The target is the cell shape determination protein CcmA from Roseobacteraceae.

Target sequence: MADYKTSSSPSAPSQTERKRSTFADDLRIEGNITCEGILEFGGQLTGDLTADAVVLTPTARVKGSVRARQLTIEGKLEGDVTAMHVSIKTGARVMASVAYDRLDIASGAQVEGAYSRVDAGKFKL

Starting antibody Fv, numbered sequentially along each chain: VH: EVQLVQSGAEVKKPGASVKVSCKASGYTFTDHYMHWVRQAPGQGLEWIGYIRTEDGVTTYARKFQGRVTMTADTSTSTVYMELSSLRSEDTAVYYCARLKHMTRWSFAYWGQGTLVTVSS VL: DVQVTQSPSSLSASVGDRVTITCRSSQSLEDEDFPVSDSWYLHKPGKAPQLLIYEVSNRASGVPDRFSGSGSGTDFTLTISSLQPEDFATYYCQQYYRTTWTFGQGTKVEIK

Here is the predicted structure of the unmutated complex.
Amino acid sequence: MADYKTSSSPSAPSQTERKRSTFADDLRIEGNITCEGILEFGGQLTGDLTADAVVLTPTARVKGSVRARQLTIEGKLEGDVTAMHVSIKTGARVMASVAYDRLDIASGAQVEGAYSRVDAGKFKL
Amino acid sequence: EVQLVQSGAEVKKPGASVKVSCKASGYTFTDHYMHWVRQAPGQGLEWIGYIRTEDGVTTYARKFQGRVTMTADTSTSTVYMELSSLRSEDTAVYYCARLKHMTRWSFAYWGQGTLVTVSS
Amino acid sequence: DVQVTQSPSSLSASVGDRVTITCRSSQSLEDEDFPVSDSWYLHKPGKAPQLLIYEVSNRASGVPDRFSGSGSGTDFTLTISSLQPEDFATYYCQQYYRTTWTFGQGTKVEIK
């Protein structure tokens, strides 16, 4: 469960910590998740996911669209990605159309789909 | 009401190119990909590829790689598919199609179709 | 890539008949991580295809309950429990696998 609060303005640039939402591996969600901060997701999601930073942990199974400034994938993703920085870790499985500015793929990751670099200056959450 | 309206029929000679348009309405254009599917006479349906309308990223079926180009114009909510180096076997009705939902890999919305005839 | 074969290629039937069409993939669509996607369409000449079934067994909006889908692995089935006059058409299965959409070659259902 978690969703998060937008009590502080998104227009306030800050180096203070962002709020963190952490979802364990026993969650199943059909729907969309939107948050302004850091999202650490380990469950099953069918739907769209948007956050400033997303970590799909090793137990994650996401089917849908993921949009983030920074995306780290340690689990499973099917669908599409739009992110400024995409990091795909060892053991991850990604079957997606991926638009990125920077891309890191670790040895041992499994990837399929179209990968295209896009201008980070036009990225919007 | 989702609607996909395609350009009219085309007659082309072998070796030419054809560009078919698909104008979308009834939904937020950049929220959904646009796919293209064709049907040659006496044949089944064949998936060609898609374009991500928001950023122009494309994916093409292996058979069409190198001959197909898709583009999108967000200001007019229109997608274009261009097929080059036409052959007689490219004669077909070409459909634009949109998925039911990004997480449902089934085509719920279809254009009316555009007949492309490649002859002599 | 996955190859998709429908059976039969055509059949003749009467109003009221039960019709079964099968769709077979060249390899299993089962995946440890991702659900199976098999869809069925109805297509009449001069018209756009119409979605009947998505995700193996779910009827699309407005589709009568005489249409049902089932299957797993490599084998998927569309059943029409009691054929109606408007059901004479060509039927296509469609599978999504590893970022690729593949259609079967079609099954034409004709009036006997």

All structures and effects described here are computed predictions, and none has been checked by experiment.

## Design 1: VH T103Y

VH Thr103, in CDR-H3, rests against target Thr46, Gly47 and Gly64, with a backbone hydrogen bond to target Lys63. With tyrosine here, predicted affinity decreases sharply, and no reliable pose emerges. The target's glycines offer a surface made mostly of backbone, which probably leaves no pocket for a large ring.

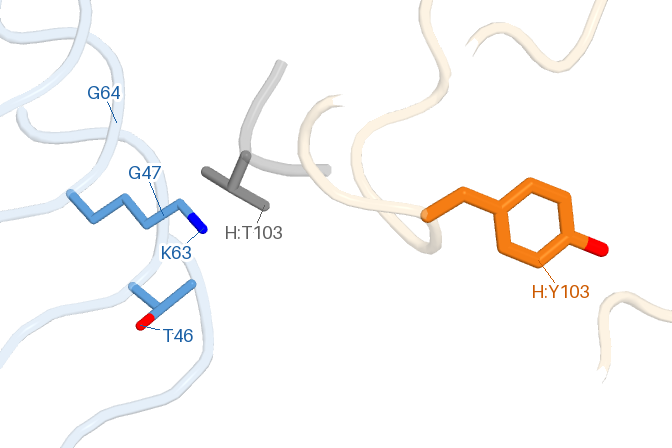
VH T103Y overlaid on the starting pose near target Thr46, Gly47, Lys63 and Gly64, with the old side chain gray, the new one orange and target residues blue. Throughout, dashed lines are the polar contacts of just the one model drawn; the discussion ignores those that don't recur across predictions.

## Design 2: VL F34I

VL Phe34, in CDR-L1, lies against target Leu77, Glu78, Arg93 and Met95. Changing it to isoleucine gives a much poorer predicted binder, whose placement is uncertain. Isoleucine is still hydrophobic, so the reach and flat shape of the ring seem to matter.

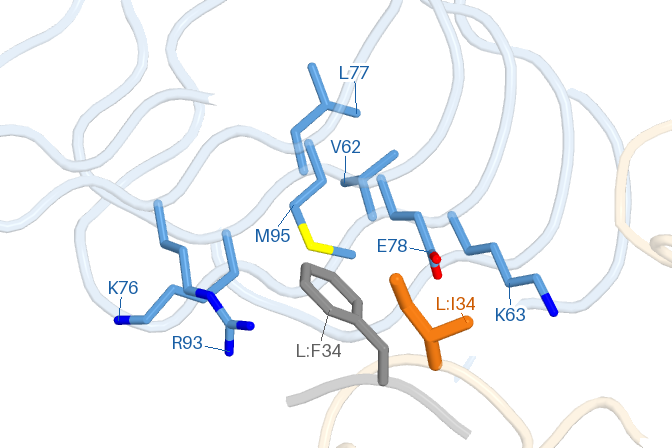
VL F34I overlaid on the starting pose beside target Leu77, Glu78, Arg93 and Met95.

## Design 3: VL D33K

VL Asp33 forms salt bridges with target Arg61 and Arg93 and touches target Lys76. Reversing its charge is predicted to weaken binding greatly. The new contacts cannot be assigned, but lysine would give up both bridges and bring a positive charge into an already basic patch.

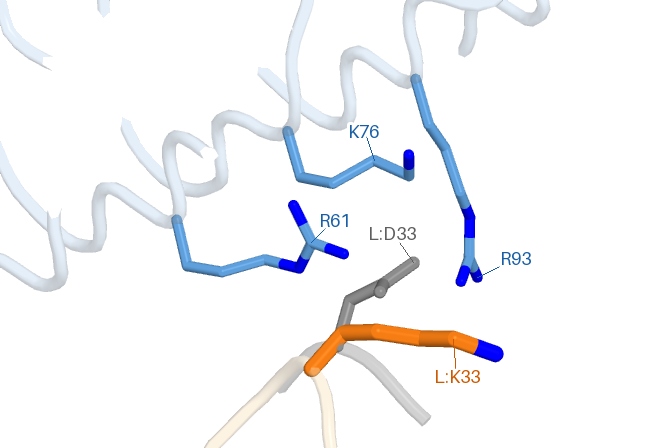
VL D33K on the starting pose, with target Arg61, Lys76 and Arg93.

## Design 4: VL F34V

Valine now replaces the VL Phe34 ring that spans target Leu77, Glu78, Arg93 and Met95. The modelled interaction gets much weaker, with no dependable pose. Like isoleucine, valine branches close to the backbone and probably cannot cover the same surface.

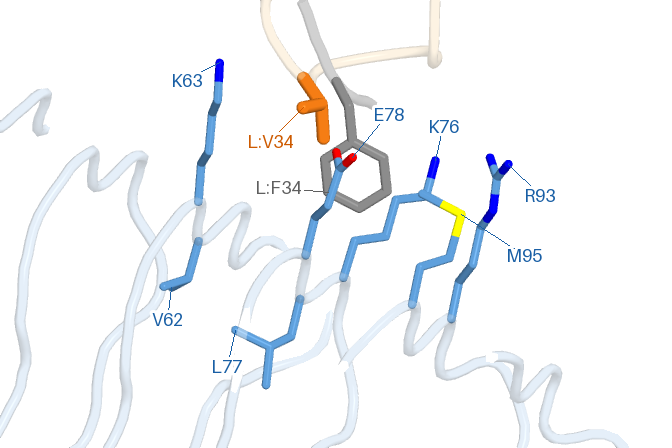
VL F34V among target residues including Leu77, Glu78, Arg93 and Met95.

## Design 5: VH R52H

VH Arg52, in CDR-H2, hydrogen bonds to the backbone of target Val81 and Ser97 and to the side chains of target Thr82 and Ser97. Histidine causes a large decrease in predicted affinity and leaves the binding geometry unresolved. It is likely too short, and has too few donors, to reproduce arginine's network.

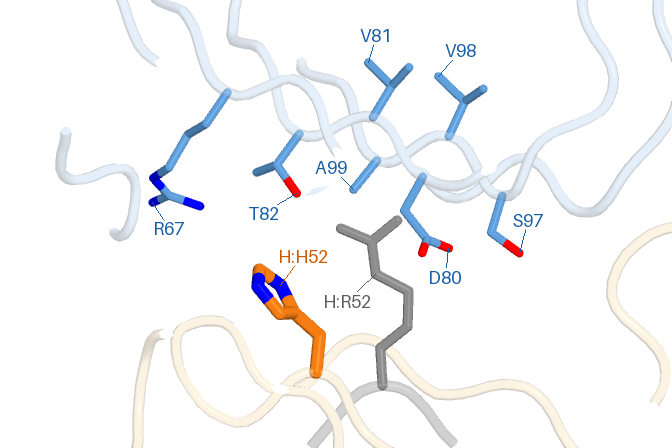
VH R52H with target Asp80, Val81, Thr82 and Ser97.

## Design 6: VH R52Y

This change puts tyrosine in place of the same arginine, the partner of target Val81, Thr82 and Ser97. The result is a poorer predicted binder than the starting design, which remains the incumbent. No trustworthy pose is available, but a lone hydroxyl on a rigid ring is presumably a poor substitute for a guanidinium group on a flexible chain.

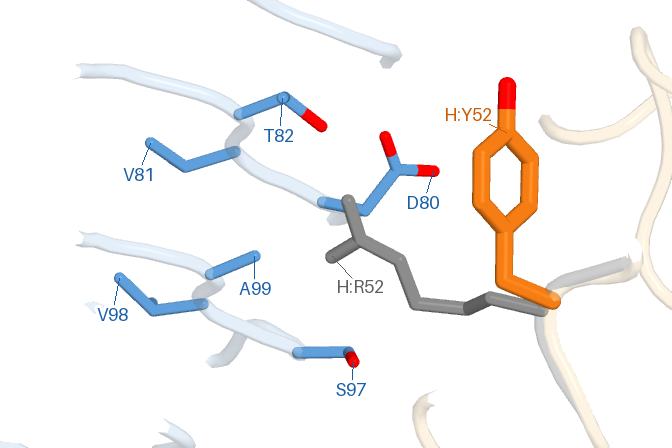
VH R52Y superimposed on the starting pose near target Val81, Thr82 and Ser97.

## Design 7: VH T103G

Glycine removes the VH Thr103 side chain that sits on target Thr46, Gly47 and Gly64. Predicted affinity increases, and this design becomes the incumbent.

The backbone hydrogen bond to target Lys63 survives. VH Met102 now reaches target Gly64, VH Arg104 meets target Thr46, and VL Phe34 adds target Arg61. In exchange, VH Trp105 and VL Pro35 stop packing against target Lys63, and VL Arg98 leaves target Met95. Together with the tyrosine result, this suggests that bulk at VH position 103 keeps the loop from settling against the target's strands.

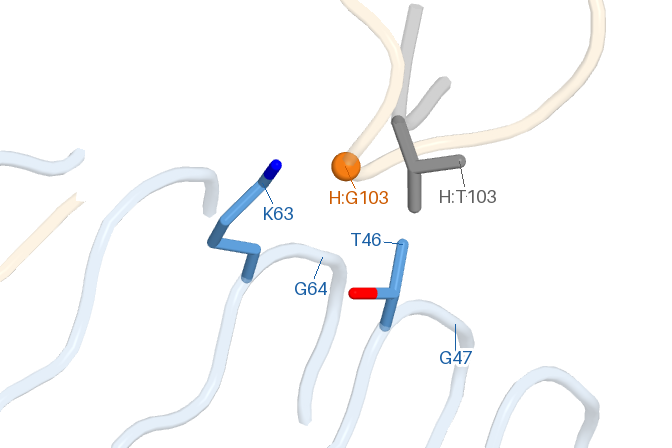
VH T103G next to target Thr46, Gly47, Lys63 and Gly64.

## Design 8: VH M102P

In the incumbent, VH Met102 contacts target Gly64 and Asp80. With proline, the modelled interaction gets stronger, so the change is carried forward alongside T103G.

VH Pro102 sits against target Gly47 and Asp48. New hydrogen bonds link VH Tyr33 to target Ser65 and VH Tyr50 to target Asp80 and Ser97, while VH Arg52 loses one to target Ser97. Proline may steady the loop beside the flexible glycine, although the rearranged polar contacts could also contribute.

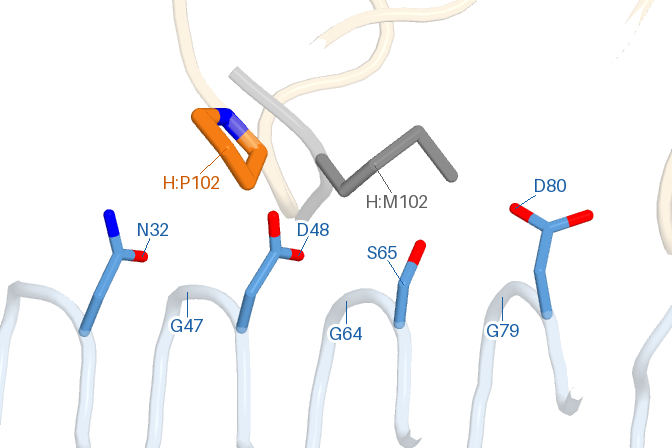
VH M102P with target Gly47, Asp48, Gly64 and Asp80.

## Design 9: VH Y33F

VH Tyr33, in CDR-H1, hydrogen bonds to target Ser65 and leans on target Asp80. Removing its hydroxyl is predicted to weaken binding severely, and the complex can no longer be modelled with confidence. A purely nonpolar ring probably fits badly beside a serine and a carboxylate, both of which need hydrogen-bond partners when shielded from water.

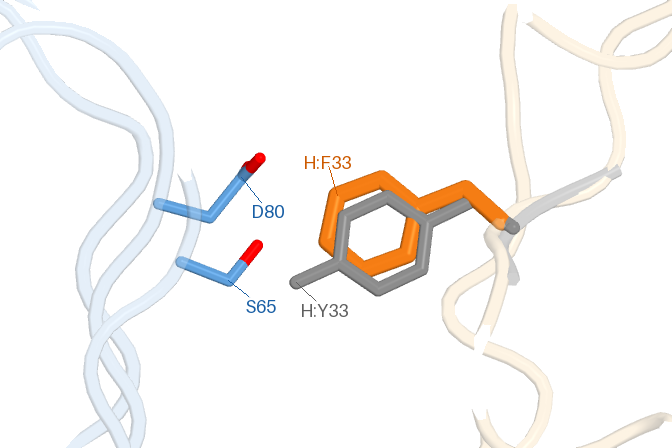
VH Y33F overlaid on the earlier design's pose, beside target Ser65 and Asp80.

## Design 10: VH R52M

At this stage VH Arg52 hydrogen bonds to target Thr82 and the target Val81 backbone, and lies near the like charge of target Arg67. Methionine makes a far poorer predicted binder, without a well-defined pose. It is long and would remove the repulsion, but its side chain donates no hydrogen bonds. As with histidine and tyrosine, losing the arginine network is the likely cost.

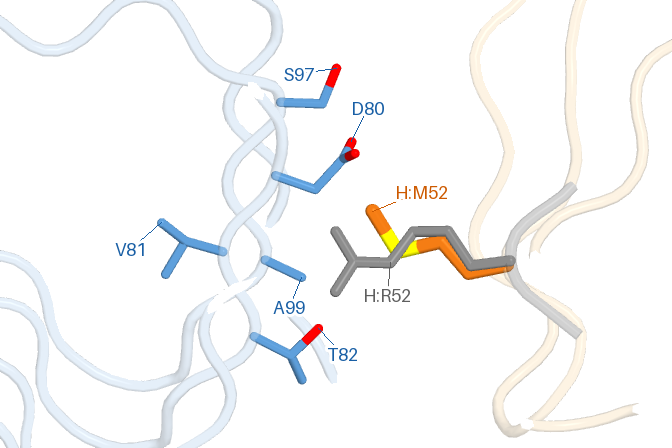
VH R52M placed on the earlier design's pose near target Val81, Thr82 and Ser97.

## Design 11: VH Y33N

Asparagine replaces VH Tyr33, with its hydrogen bond to target Ser65 and its ring against target Asp80. Predicted affinity increases substantially, making this the new incumbent.

VH Asn33 hydrogen bonds directly to target Asp80. VH Arg52 now lies against that aspartate and regains its bond to target Ser97, which VH Tyr50 gives up, and VH Glu54 gains a bond to target Thr82. Read alongside Y33F, this suggests that the site needs a polar group and can do without the ring. The smaller residue may also give CDR-H2 room to seat itself.

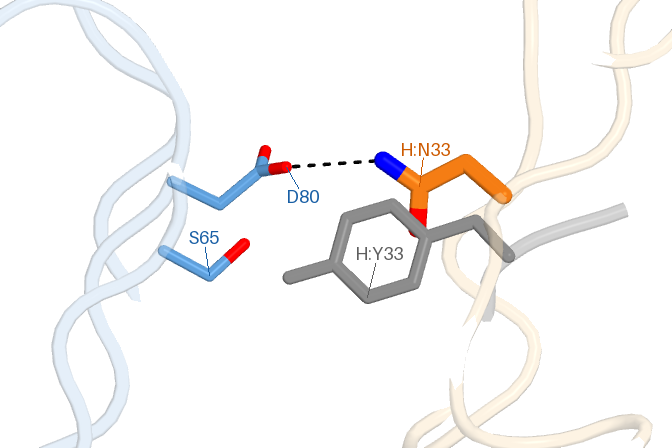
VH Y33N with target Ser65 and Asp80.

## Design 12: VL F34H

VL Phe34 now covers target Arg61, Val62, Lys63, Lys76, Leu77, Glu78 and Met95. When it becomes histidine, the modelled interaction gets much weaker.

VL His34 touches only target Arg61 and Lys63. Hydrogen bonds from VH Gly103 to target Lys63 and from VH Trp105 to target Glu78 also disappear, although VH Arg104 is no longer close to that lysine's charge. A smaller, more polar ring apparently fails to fill this patch, just as the aliphatic residues seem to.

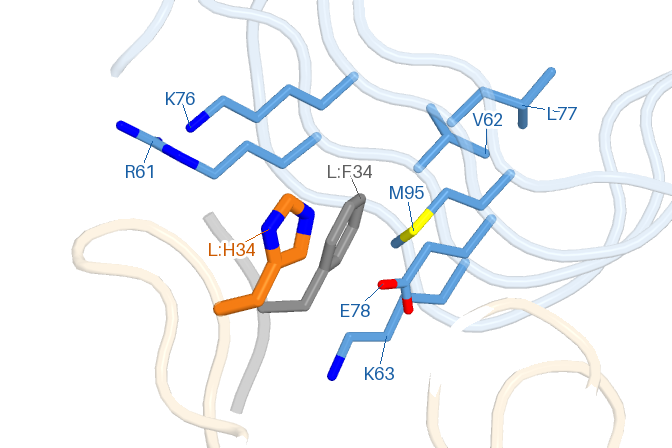
VL F34H amid target Arg61, Lys63, Leu77, Glu78 and Met95.

## Design 13: VH R104Y

VH Arg104 makes a salt bridge with target Glu30, touches target Thr46 and sits near the positive target Lys63. With tyrosine, predicted affinity is essentially unchanged, and the incumbent stays. VH Tyr104 hydrogen bonds to the glutamate and keeps the threonine contact. Relief from charge repulsion may offset the lost salt bridge.

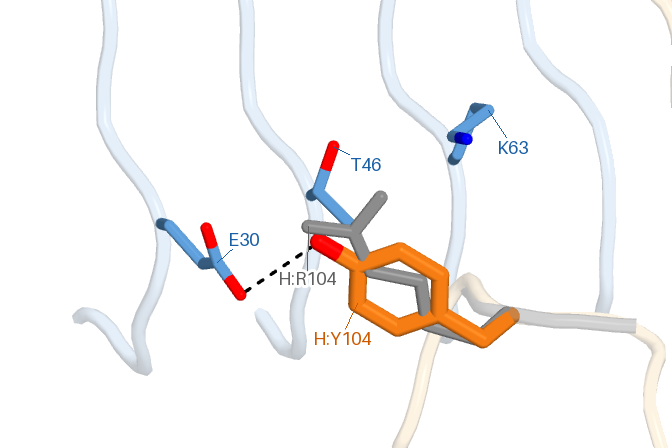
VH R104Y beside target Glu30, Thr46 and Lys63.

## Design 14: VL Y96G

VL Tyr96, in CDR-L3, rests on target Glu78. Cutting it back to glycine is predicted to weaken binding, and the change is not kept.

The glycine makes no lasting contact with the target. Around target Lys63, VH Trp105 gains packing, VH Gly103 loses its backbone hydrogen bond and VH Arg104 is no longer nearby. The tyrosine may therefore help position CDR-H3 as well as touching the target.

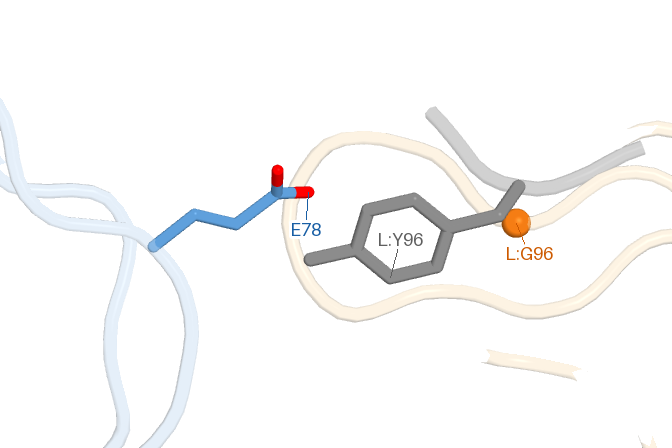
VL Y96G with target Glu78.

## The overall picture

The best predicted binder is design 11, which carries VH Y33N, M102P and T103G with an unchanged VL. Its interface is modelled with confidence, and its predicted affinity is far above that of the start.

Its sequence: VH: EVQLVQSGAEVKKPGASVKVSCKASGYTFTDHNMHWVRQAPGQGLEWIGYIRTEDGVTTYARKFQGRVTMTADTSTSTVYMELSSLRSEDTAVYYCARLKHPGRWSFAYWGQGTLVTVSS VL: DVQVTQSPSSLSASVGDRVTITCRSSQSLEDEDFPVSDSWYLHKPGKAPQLLIYEVSNRASGVPDRFSGSGSGTDFTLTISSLQPEDFATYYCQQYYRTTWTFGQGTKVEIK

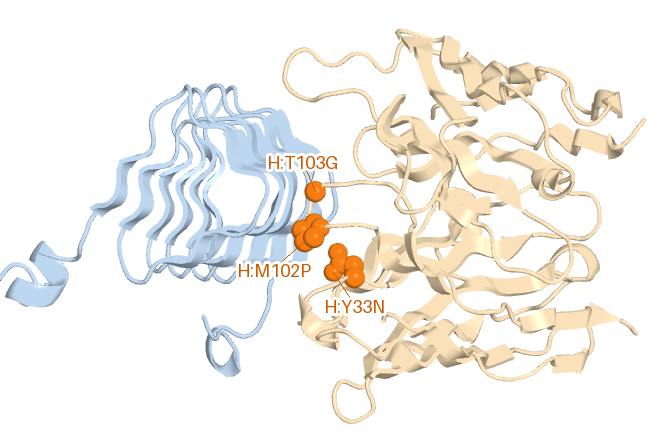
The whole final complex, with the target pale blue, the binder pale orange and the changes VH Y33N, M102P and T103G marked by orange spheres.

The predictions favor three anchors on this target's strands: arginine at VH 52 to hydrogen bond with target Val81, Thr82 and Ser97, phenylalanine at VL 34 to cover the patch around target Leu77 and Met95, and an acidic residue at VL 33 facing target Arg61 and Arg93.

Around them, the models prefer a small polar side chain at VH 33 for target Asp80, a compact proline and glycine pair at VH 102 and 103 near target Gly47 and Lys63, and tyrosine over glycine at VL 96. VH 104 accepts either arginine or tyrosine. They disfavor bulk at VH 103, a nonpolar ring at VH 33, positive charge at VL 33, smaller or more polar residues at VL 34, and replacements at VH 52 that cannot donate several hydrogen bonds.